Substitutions in a minibinder against Na(+)-translocating NADH-quinone reductase subunit B

The target sequence: MTIKELKKTFKQSQIPVQLLSQEGDIYLCQVDGKHLLRNNDASPAIFHSIGEAKETLGHHIAPHLQLVYSEAYDEMFHPEDKNQ

The starting binder: PSKAEIIRIIRELHEKKIRIIKEGGLPDEYANAERRKYSEFMARAESLSKKKLLRVQEKAEENVRQMASLARLNLEERAN

Structure prediction before any mutation:
């Protein structure tokens, strides 16, 4: 599904649009759990920030983006829960 | 398991993630982000607690499953 097709489809039906993080640095977009979002040349659409994705998808889709984080290595920076 | 065993498992999960990304036709930038973060982790791994290492392993296992799902969707859409 291309970005253009998503914009047409979203006008007719509000389908789930998930922005999927890879370690906080790069994002892919999954549509309706079934499609990887693509550029017009059929390459996977890549965003380097949530802001970039919102700007590209436009203000009709942007408020409905679901963010999914996949950040395994950031666990090394979380404080341990020691209860004292 | 020992810290060394946990770190070895995390390395194997990292290598599997890279393989999934490449074979699934996902963007090279996805692999580059994984390599960069893995390198930062390995620089600190010996100094982390077992508890923290197990959390990283658990999340890395989730990452592998998510990447496999994305790779599958990408390959299926190319075939259709």

Our target is Na(+)-translocating NADH-quinone reductase subunit B from Gammaproteobacteria, or possibly one domain of it. The site includes a short helix, where Tyr73, Met76 and Phe77 sit among acidic residues, and strands carrying Leu20, Gln22, Ile26, Leu28 and Leu36. The 80-residue binder meets both mainly through its second and third helices.

Every structure and binding effect here is a computed estimate that experiments would have to confirm. Each step alters the template, meaning the best design so far, and is compared with it.

Is there any binding benefit from K37R? Result: no predicted benefit, and no harm. In the binder's second helix, Lys37 touches the target's Glu23 and Tyr73 and forms a salt bridge with Asp74. Arginine keeps all this and adds a bridge to Glu23, yet either positive side chain seems to serve. The template keeps lysine.

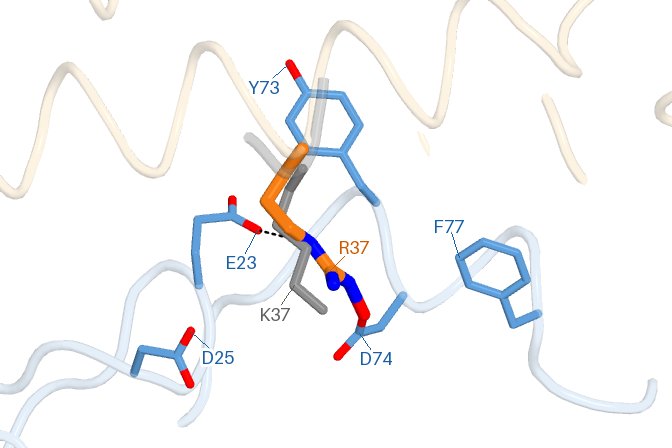
K37R, with the old side chain gray, the new one orange, and target residues including Glu23, Tyr73 and Asp74 blue. These views use one predicted model apiece and draw its polar contacts as dashes; the text goes by what most predictions agree on, which may be fewer bonds.

Does the R44V variant still hold onto the target as well as before? Result: yes, just as well in the model. Arg44, in the second helix, rests against the target's Phe77, whereas valine only grazes its Met76. The Phe77 contact looks dispensable, but with nothing gained, the template stands.

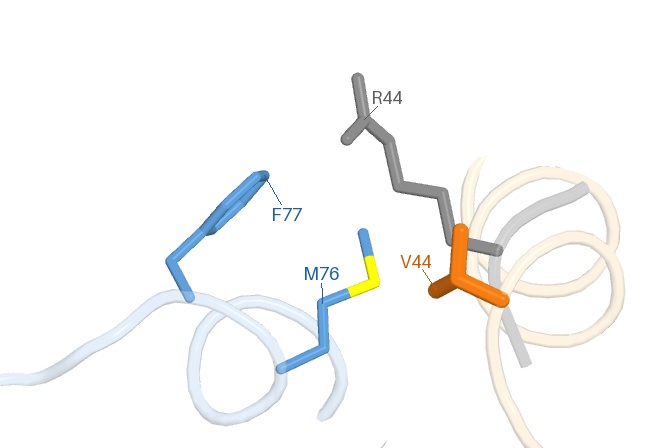
R44V beside the target's Met76 and Phe77.

Is the E29G/K37Q/L73H variant a weaker or stronger partner for the target? Result: weaker, the prediction suggests. In the template, Glu29 touches the target's Ile26, Lys37 pairs with its Asp74, and Leu73 lies against its Gln30 and Lys34. The variant cannot be placed reliably. Glycine may loosen the second helix and glutamine removes a charge, but neither can be singled out.

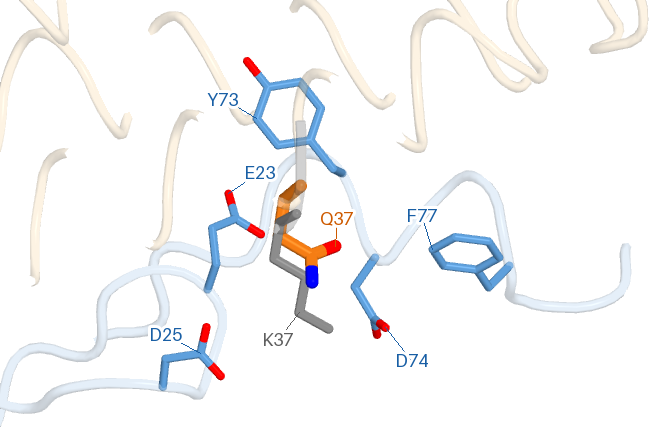
K37Q near the target's Glu23, Tyr73 and Asp74.

Following Y38W/L48Y/N74D, how does the binder compare with the template? Result: it is predicted to bind worse. The binder's Tyr38 and loop residue Leu48 originally meet the target's Tyr73 and Met76, while Asn74 hydrogen-bonds to its Arg38. Bulkier rings might crowd the target helix, though without a dependable structure that remains a guess.

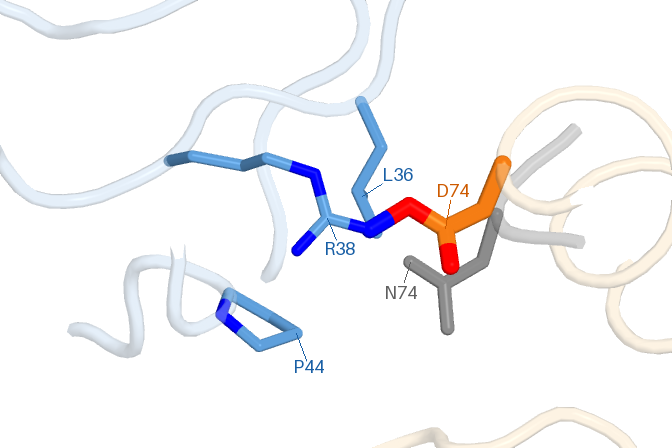
N74D with the target's Leu36, Arg38 and Pro44.

Is the K59E variant going to bind the target worse? Result: yes, worse by prediction. Lys59, in the third helix, lies along the target's Ala72 and Glu75. Glutamate finds hydrogen bonds to the target backbone but brings negative charge close to Asp74 and Glu75 there. Repulsion plausibly outweighs the new bonds.

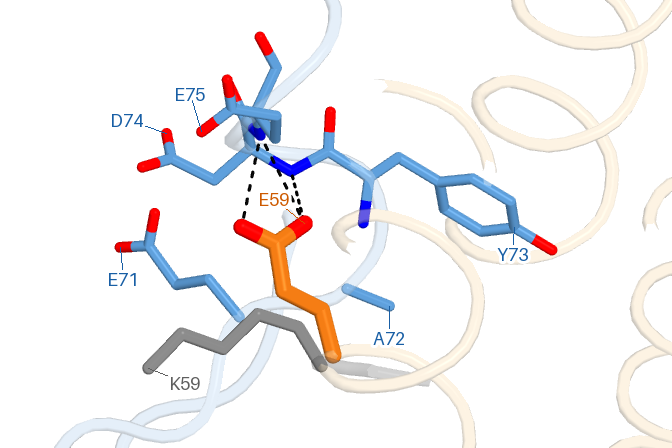
K59E beside the target's Ala72, Asp74 and Glu75.

What is your verdict on E29Q/K52R/M67F: a help, a hindrance, or neither? Result: a predicted hindrance. The binder's Glu29 touches the target's Ile26, and Met67 scarcely reaches its Gln22. Lys52, in the third helix, hydrogen-bonds to the target backbone at Met76 and His78. Arginine might fit that spot poorly, but the variant's position is too uncertain to tell.

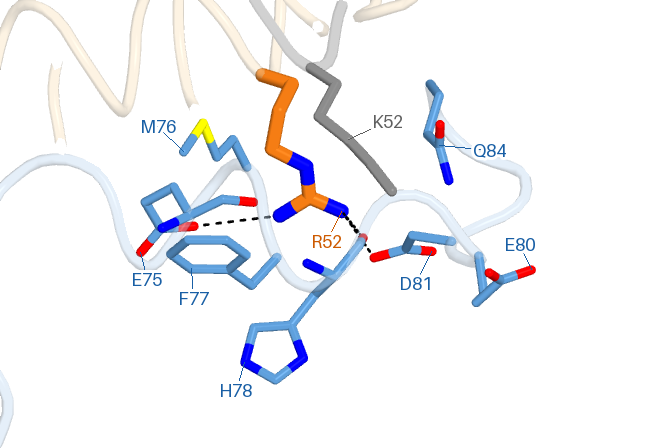
K52R with the target's Met76, His78 and Glu80.

Does H14Y/P27Y/Y38M bring any binding benefit? Result: none, it is a computed liability. The binder's loop residue Pro27 nestles against the target's Leu28, Pro44 and Ile46, while Tyr38 and, faintly, His14 meet its Tyr73. No trustworthy arrangement emerges for the variant. Losing the compact proline or the ring at 38 could each contribute.

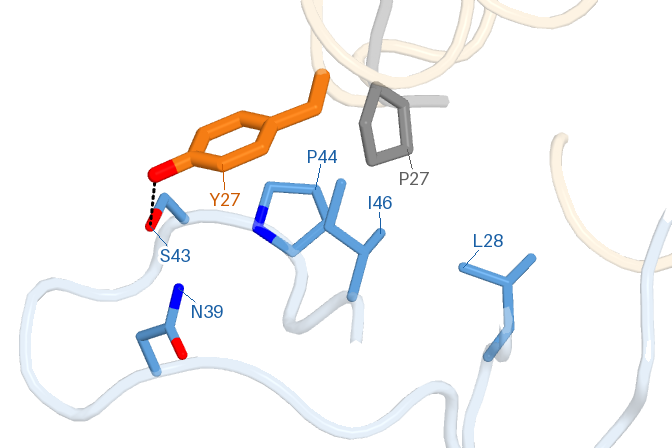
P27Y near the target's Leu28, Pro44 and Ile46.

Does the V56K variant hold on as well as the template? Result: yes, about as well, by prediction. Val56, in the third helix, touches the target's Tyr73. Lysine keeps that contact and hydrogen-bonds to the backbone of Tyr73 and Asp74, but other binder residues lose contact with the target's Met76 and Phe77. The effects may cancel, and valine stays.

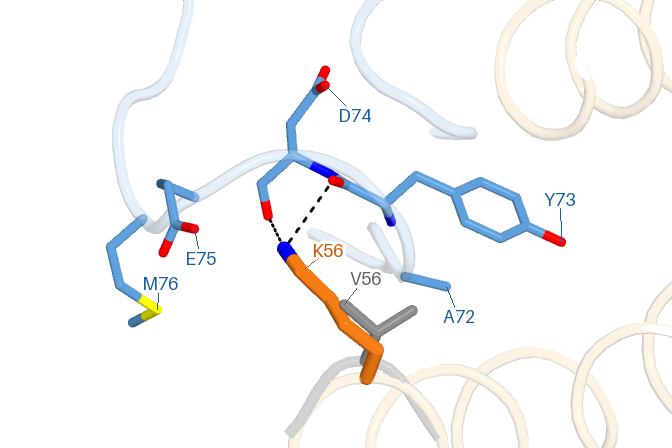
V56K beside the target's Tyr73, Asp74 and Met76.

Does A33K/R44K/L73D make a weaker or stronger partner? Result: apparently neither, in the model. In the second helix, Lys33 reaches the target's Glu23, Gly24 and Ile26 where alanine made little contact, while Lys44 only skims its Phe77. In the third, Asp73 trades leucine's packing against the target's Gln30 for a hydrogen bond. None is carried forward.

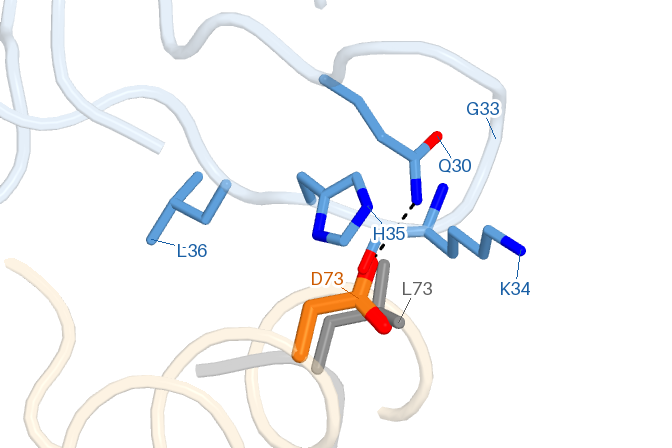
L73D with the target's Gln30 and Lys34.

After L48F/L70K/N74E, how does binding compare with the template's? Result: it is expected to be worse. The binder's Leu48, Leu70 and Asn74 originally rest on the target's Met76, Leu20 and Leu36, respectively. Putting charges against those target leucines could be costly, but the variant has no reliable placement to show it.

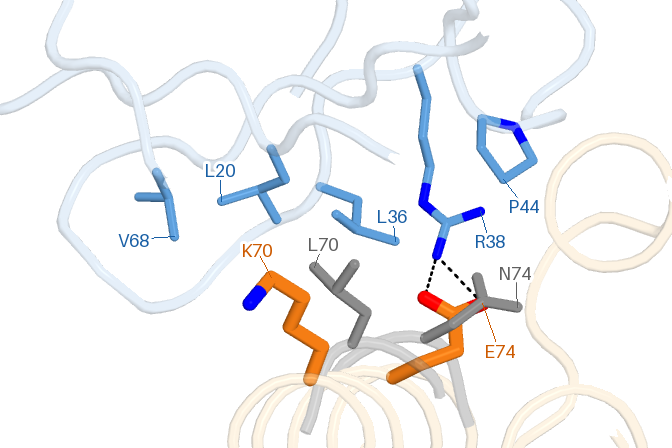
N74E and L70K near the target's Leu20, Leu36 and Arg38.

Will the L70I variant bind worse? Result: no, about equally in the prediction. At this third-helix position, isoleucine sits against the target's Leu20 just as leucine does, suggesting that either hydrophobic shape will do. The template keeps leucine.

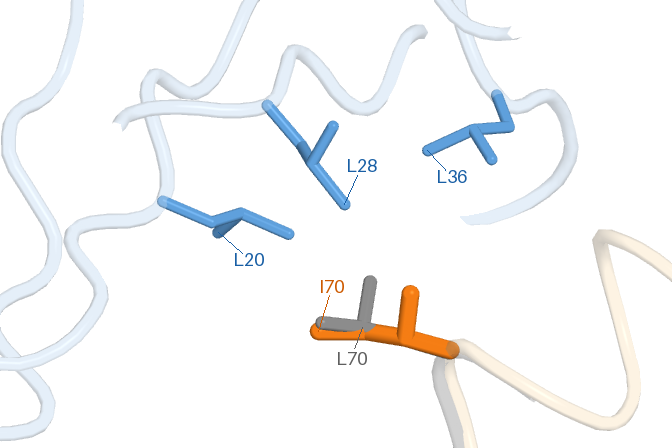
L70I with the target's Leu20, Leu28 and Leu36.

Is E62Q a help, a hindrance, or neither? Result: neither, really, as computed. Neither glutamate nor glutamine at this third-helix position makes lasting contact with the target, which probably explains the indifference. The substitution is left behind.

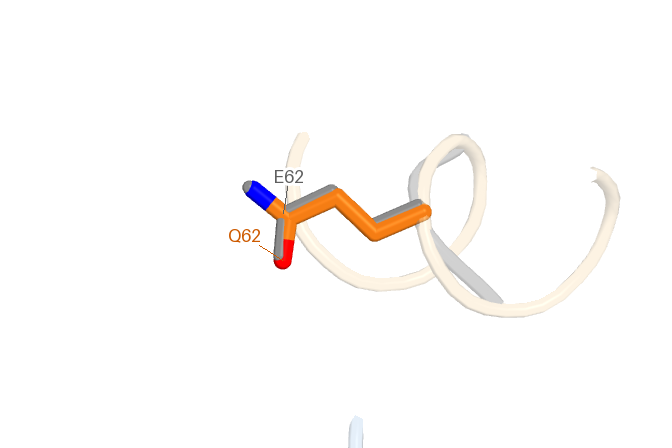
E62Q, with no target residue close enough to draw.

Any binding benefit from N63M/Q66F/E77L? Result: none, it is a large predicted liability. Along the third helix, Asn63 and Gln66 hydrogen-bond to the target's Ser70, while Glu77 bonds to its His35 and Leu36 backbone and pairs with its Arg38. Hydrophobic replacements cannot reproduce this polar network, a likely cause, although the variant cannot be positioned with confidence and the blame cannot be divided.

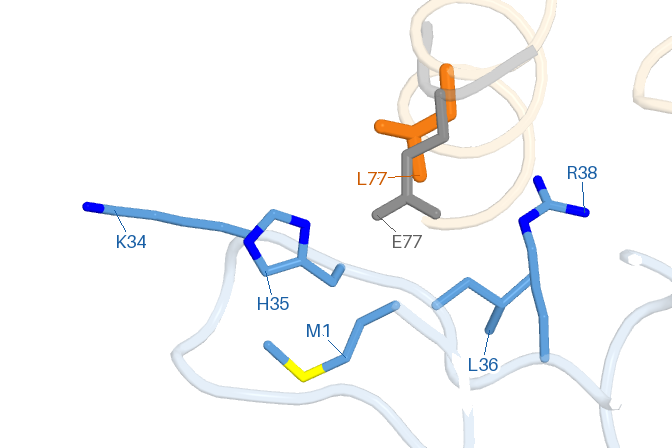
E77L, laid onto the earlier design's pose, near the target's His35, Leu36 and Arg38.

Does the Y30M variant still hold onto the target as well as before? Result: yes, and far better, by prediction. Tyr30, in the second helix, lies across the target's Gln22, Ile26 and Leu28, and methionine keeps only the hydrophobic Ile26 and Leu28. The binder's Glu29 gains a hydrogen bond to the target's His48, though Lys17 and Lys52 lose bonds to its Tyr73 and His78. A flexible, nonpolar side chain may settle onto these strands better than a rigid ring. This variant becomes the template.

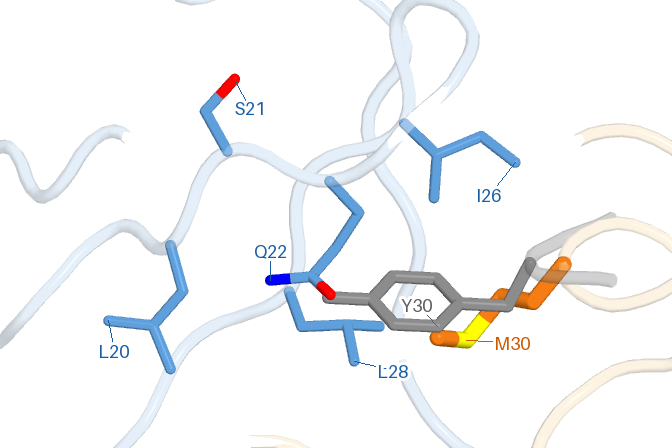
Y30M beside the target's Gln22, Ile26 and Leu28.

Is the H14I variant a weaker or stronger partner? Result: far weaker, it appears from the model. His14, in the first helix, hardly reaches the target's Tyr73. Isoleucine presses against it, but the binder's Tyr38 loses its own contact with that ring, and Lys37 loses its salt bridge to the target's Asp74. The new contact seems to displace more useful ones.

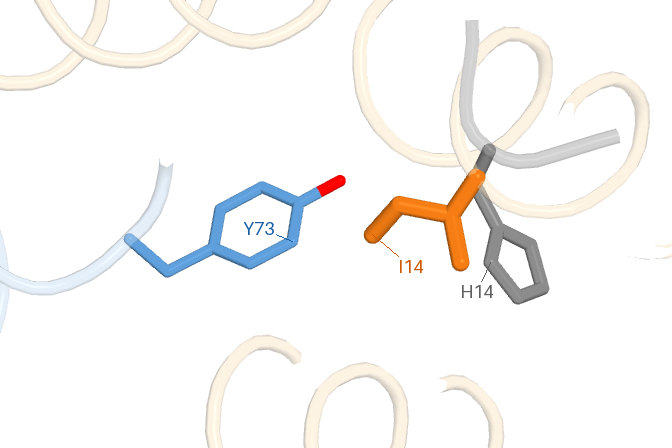
H14I with the target's Tyr73.

Following V56I/A60L/S69I, how does the binder compare with the template? Result: it is predicted to bind better. All three lie in the third helix. Ile56 keeps valine's contacts with the target's Glu75 and Met76 but leaves Tyr73, while Leu60 covers the target's Ala72 and Tyr73, where alanine merely brushed Ala72. Ile69 grazes the target's Gln30, where serine had no stable partner. Fuller packing against the target helix is a plausible reason, though no single substitution can take the credit. All three enter the template.

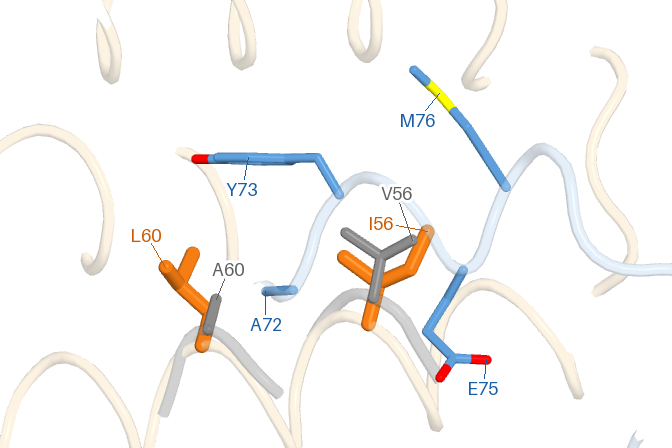
V56I and A60L with the target's Ala72, Tyr73, Glu75 and Met76.

Is the A33Q variant going to bind worse? Result: no, about equally, as modelled. Glutamine extends from the second helix onto the target's Gly24 and Ile26, which alanine scarcely reaches. The extra contact apparently adds little, and alanine stays.

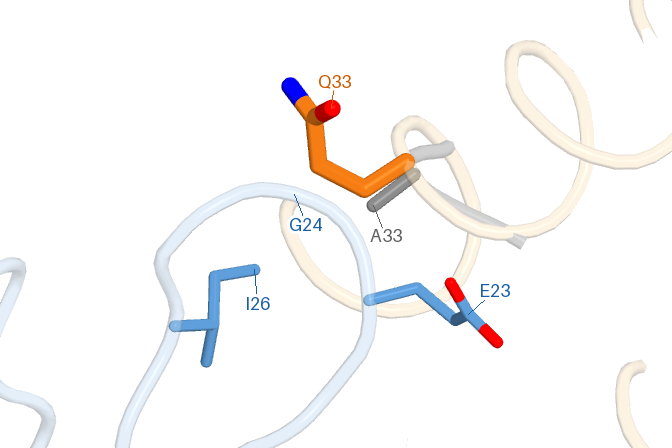
A33Q near the target's Glu23, Gly24 and Ile26.

Your verdict on I56A: a help, a hindrance, or neither? Result: a computed hindrance. Alanine gives up isoleucine's contacts with the target's Glu75 and Met76 and only just reaches Ala72. The binder's Lys52 also loses its hydrogen bonds to the target backbone. Since valine and lysine performed alike earlier, alanine is probably too small here.

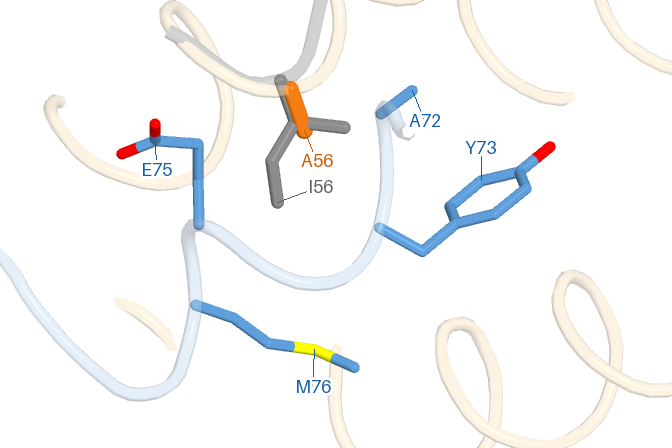
I56A beside the target's Ala72, Glu75 and Met76.

Is any binding benefit to be had from E34I? Result: none, it is a predicted liability. Glu34, in the second helix, sits near the like charge of the target's Glu23, but it also touches and hydrogen-bonds to the target's Tyr73. Isoleucine removes the repulsion and contacts only Glu23. Holding Tyr73 seems to be worth more.

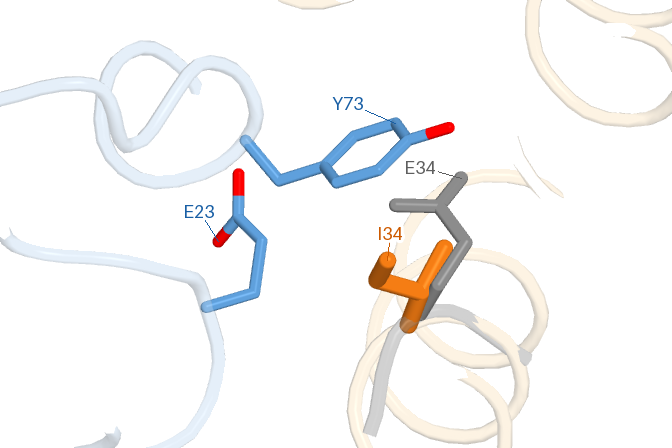
E34I with the target's Glu23 and Tyr73.

The best design carries Y30M/V56I/A60L/S69I, has a confidently modelled interface, and is predicted to bind far better than the start.

Its sequence: PSKAEIIRIIRELHEKKIRIIKEGGLPDEMANAERRKYSEFMARAESLSKKKLLRIQEKLEENVRQMAILARLNLEERAN

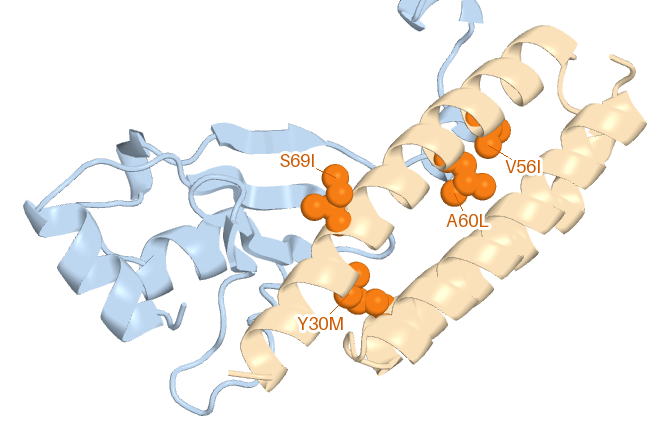
The final complex, with the target pale blue, the binder pale orange, and side chains that differ from the start as orange spheres.

So what does this target want? On its strands, the predictions favor hydrophobic side chains: above all methionine at binder position 30, against Ile26 and Leu28, with leucine or isoleucine at 70, against Leu20. Along its helix, they favor the binder's Ile56 and Leu60, introduced together with Ile69. They also favor keeping the binder's Glu34 and Tyr38 against the target's Tyr73, with a positive residue at 37 facing Asp74. Combined substitutions suggest, less directly, preserving the binder's Pro27 and the polar contacts of its Lys52, Asn63, Gln66, Asn74 and Glu77. Binder positions 33, 44 and 62 tolerate the replacements tried.

The predictions disfavor a negative charge at binder position 59 beside the acidic target helix, a side chain as small as alanine at 56, and isoleucine at 14 or 34, where a new nonpolar contact comes at the expense of existing ones around the target's Tyr73.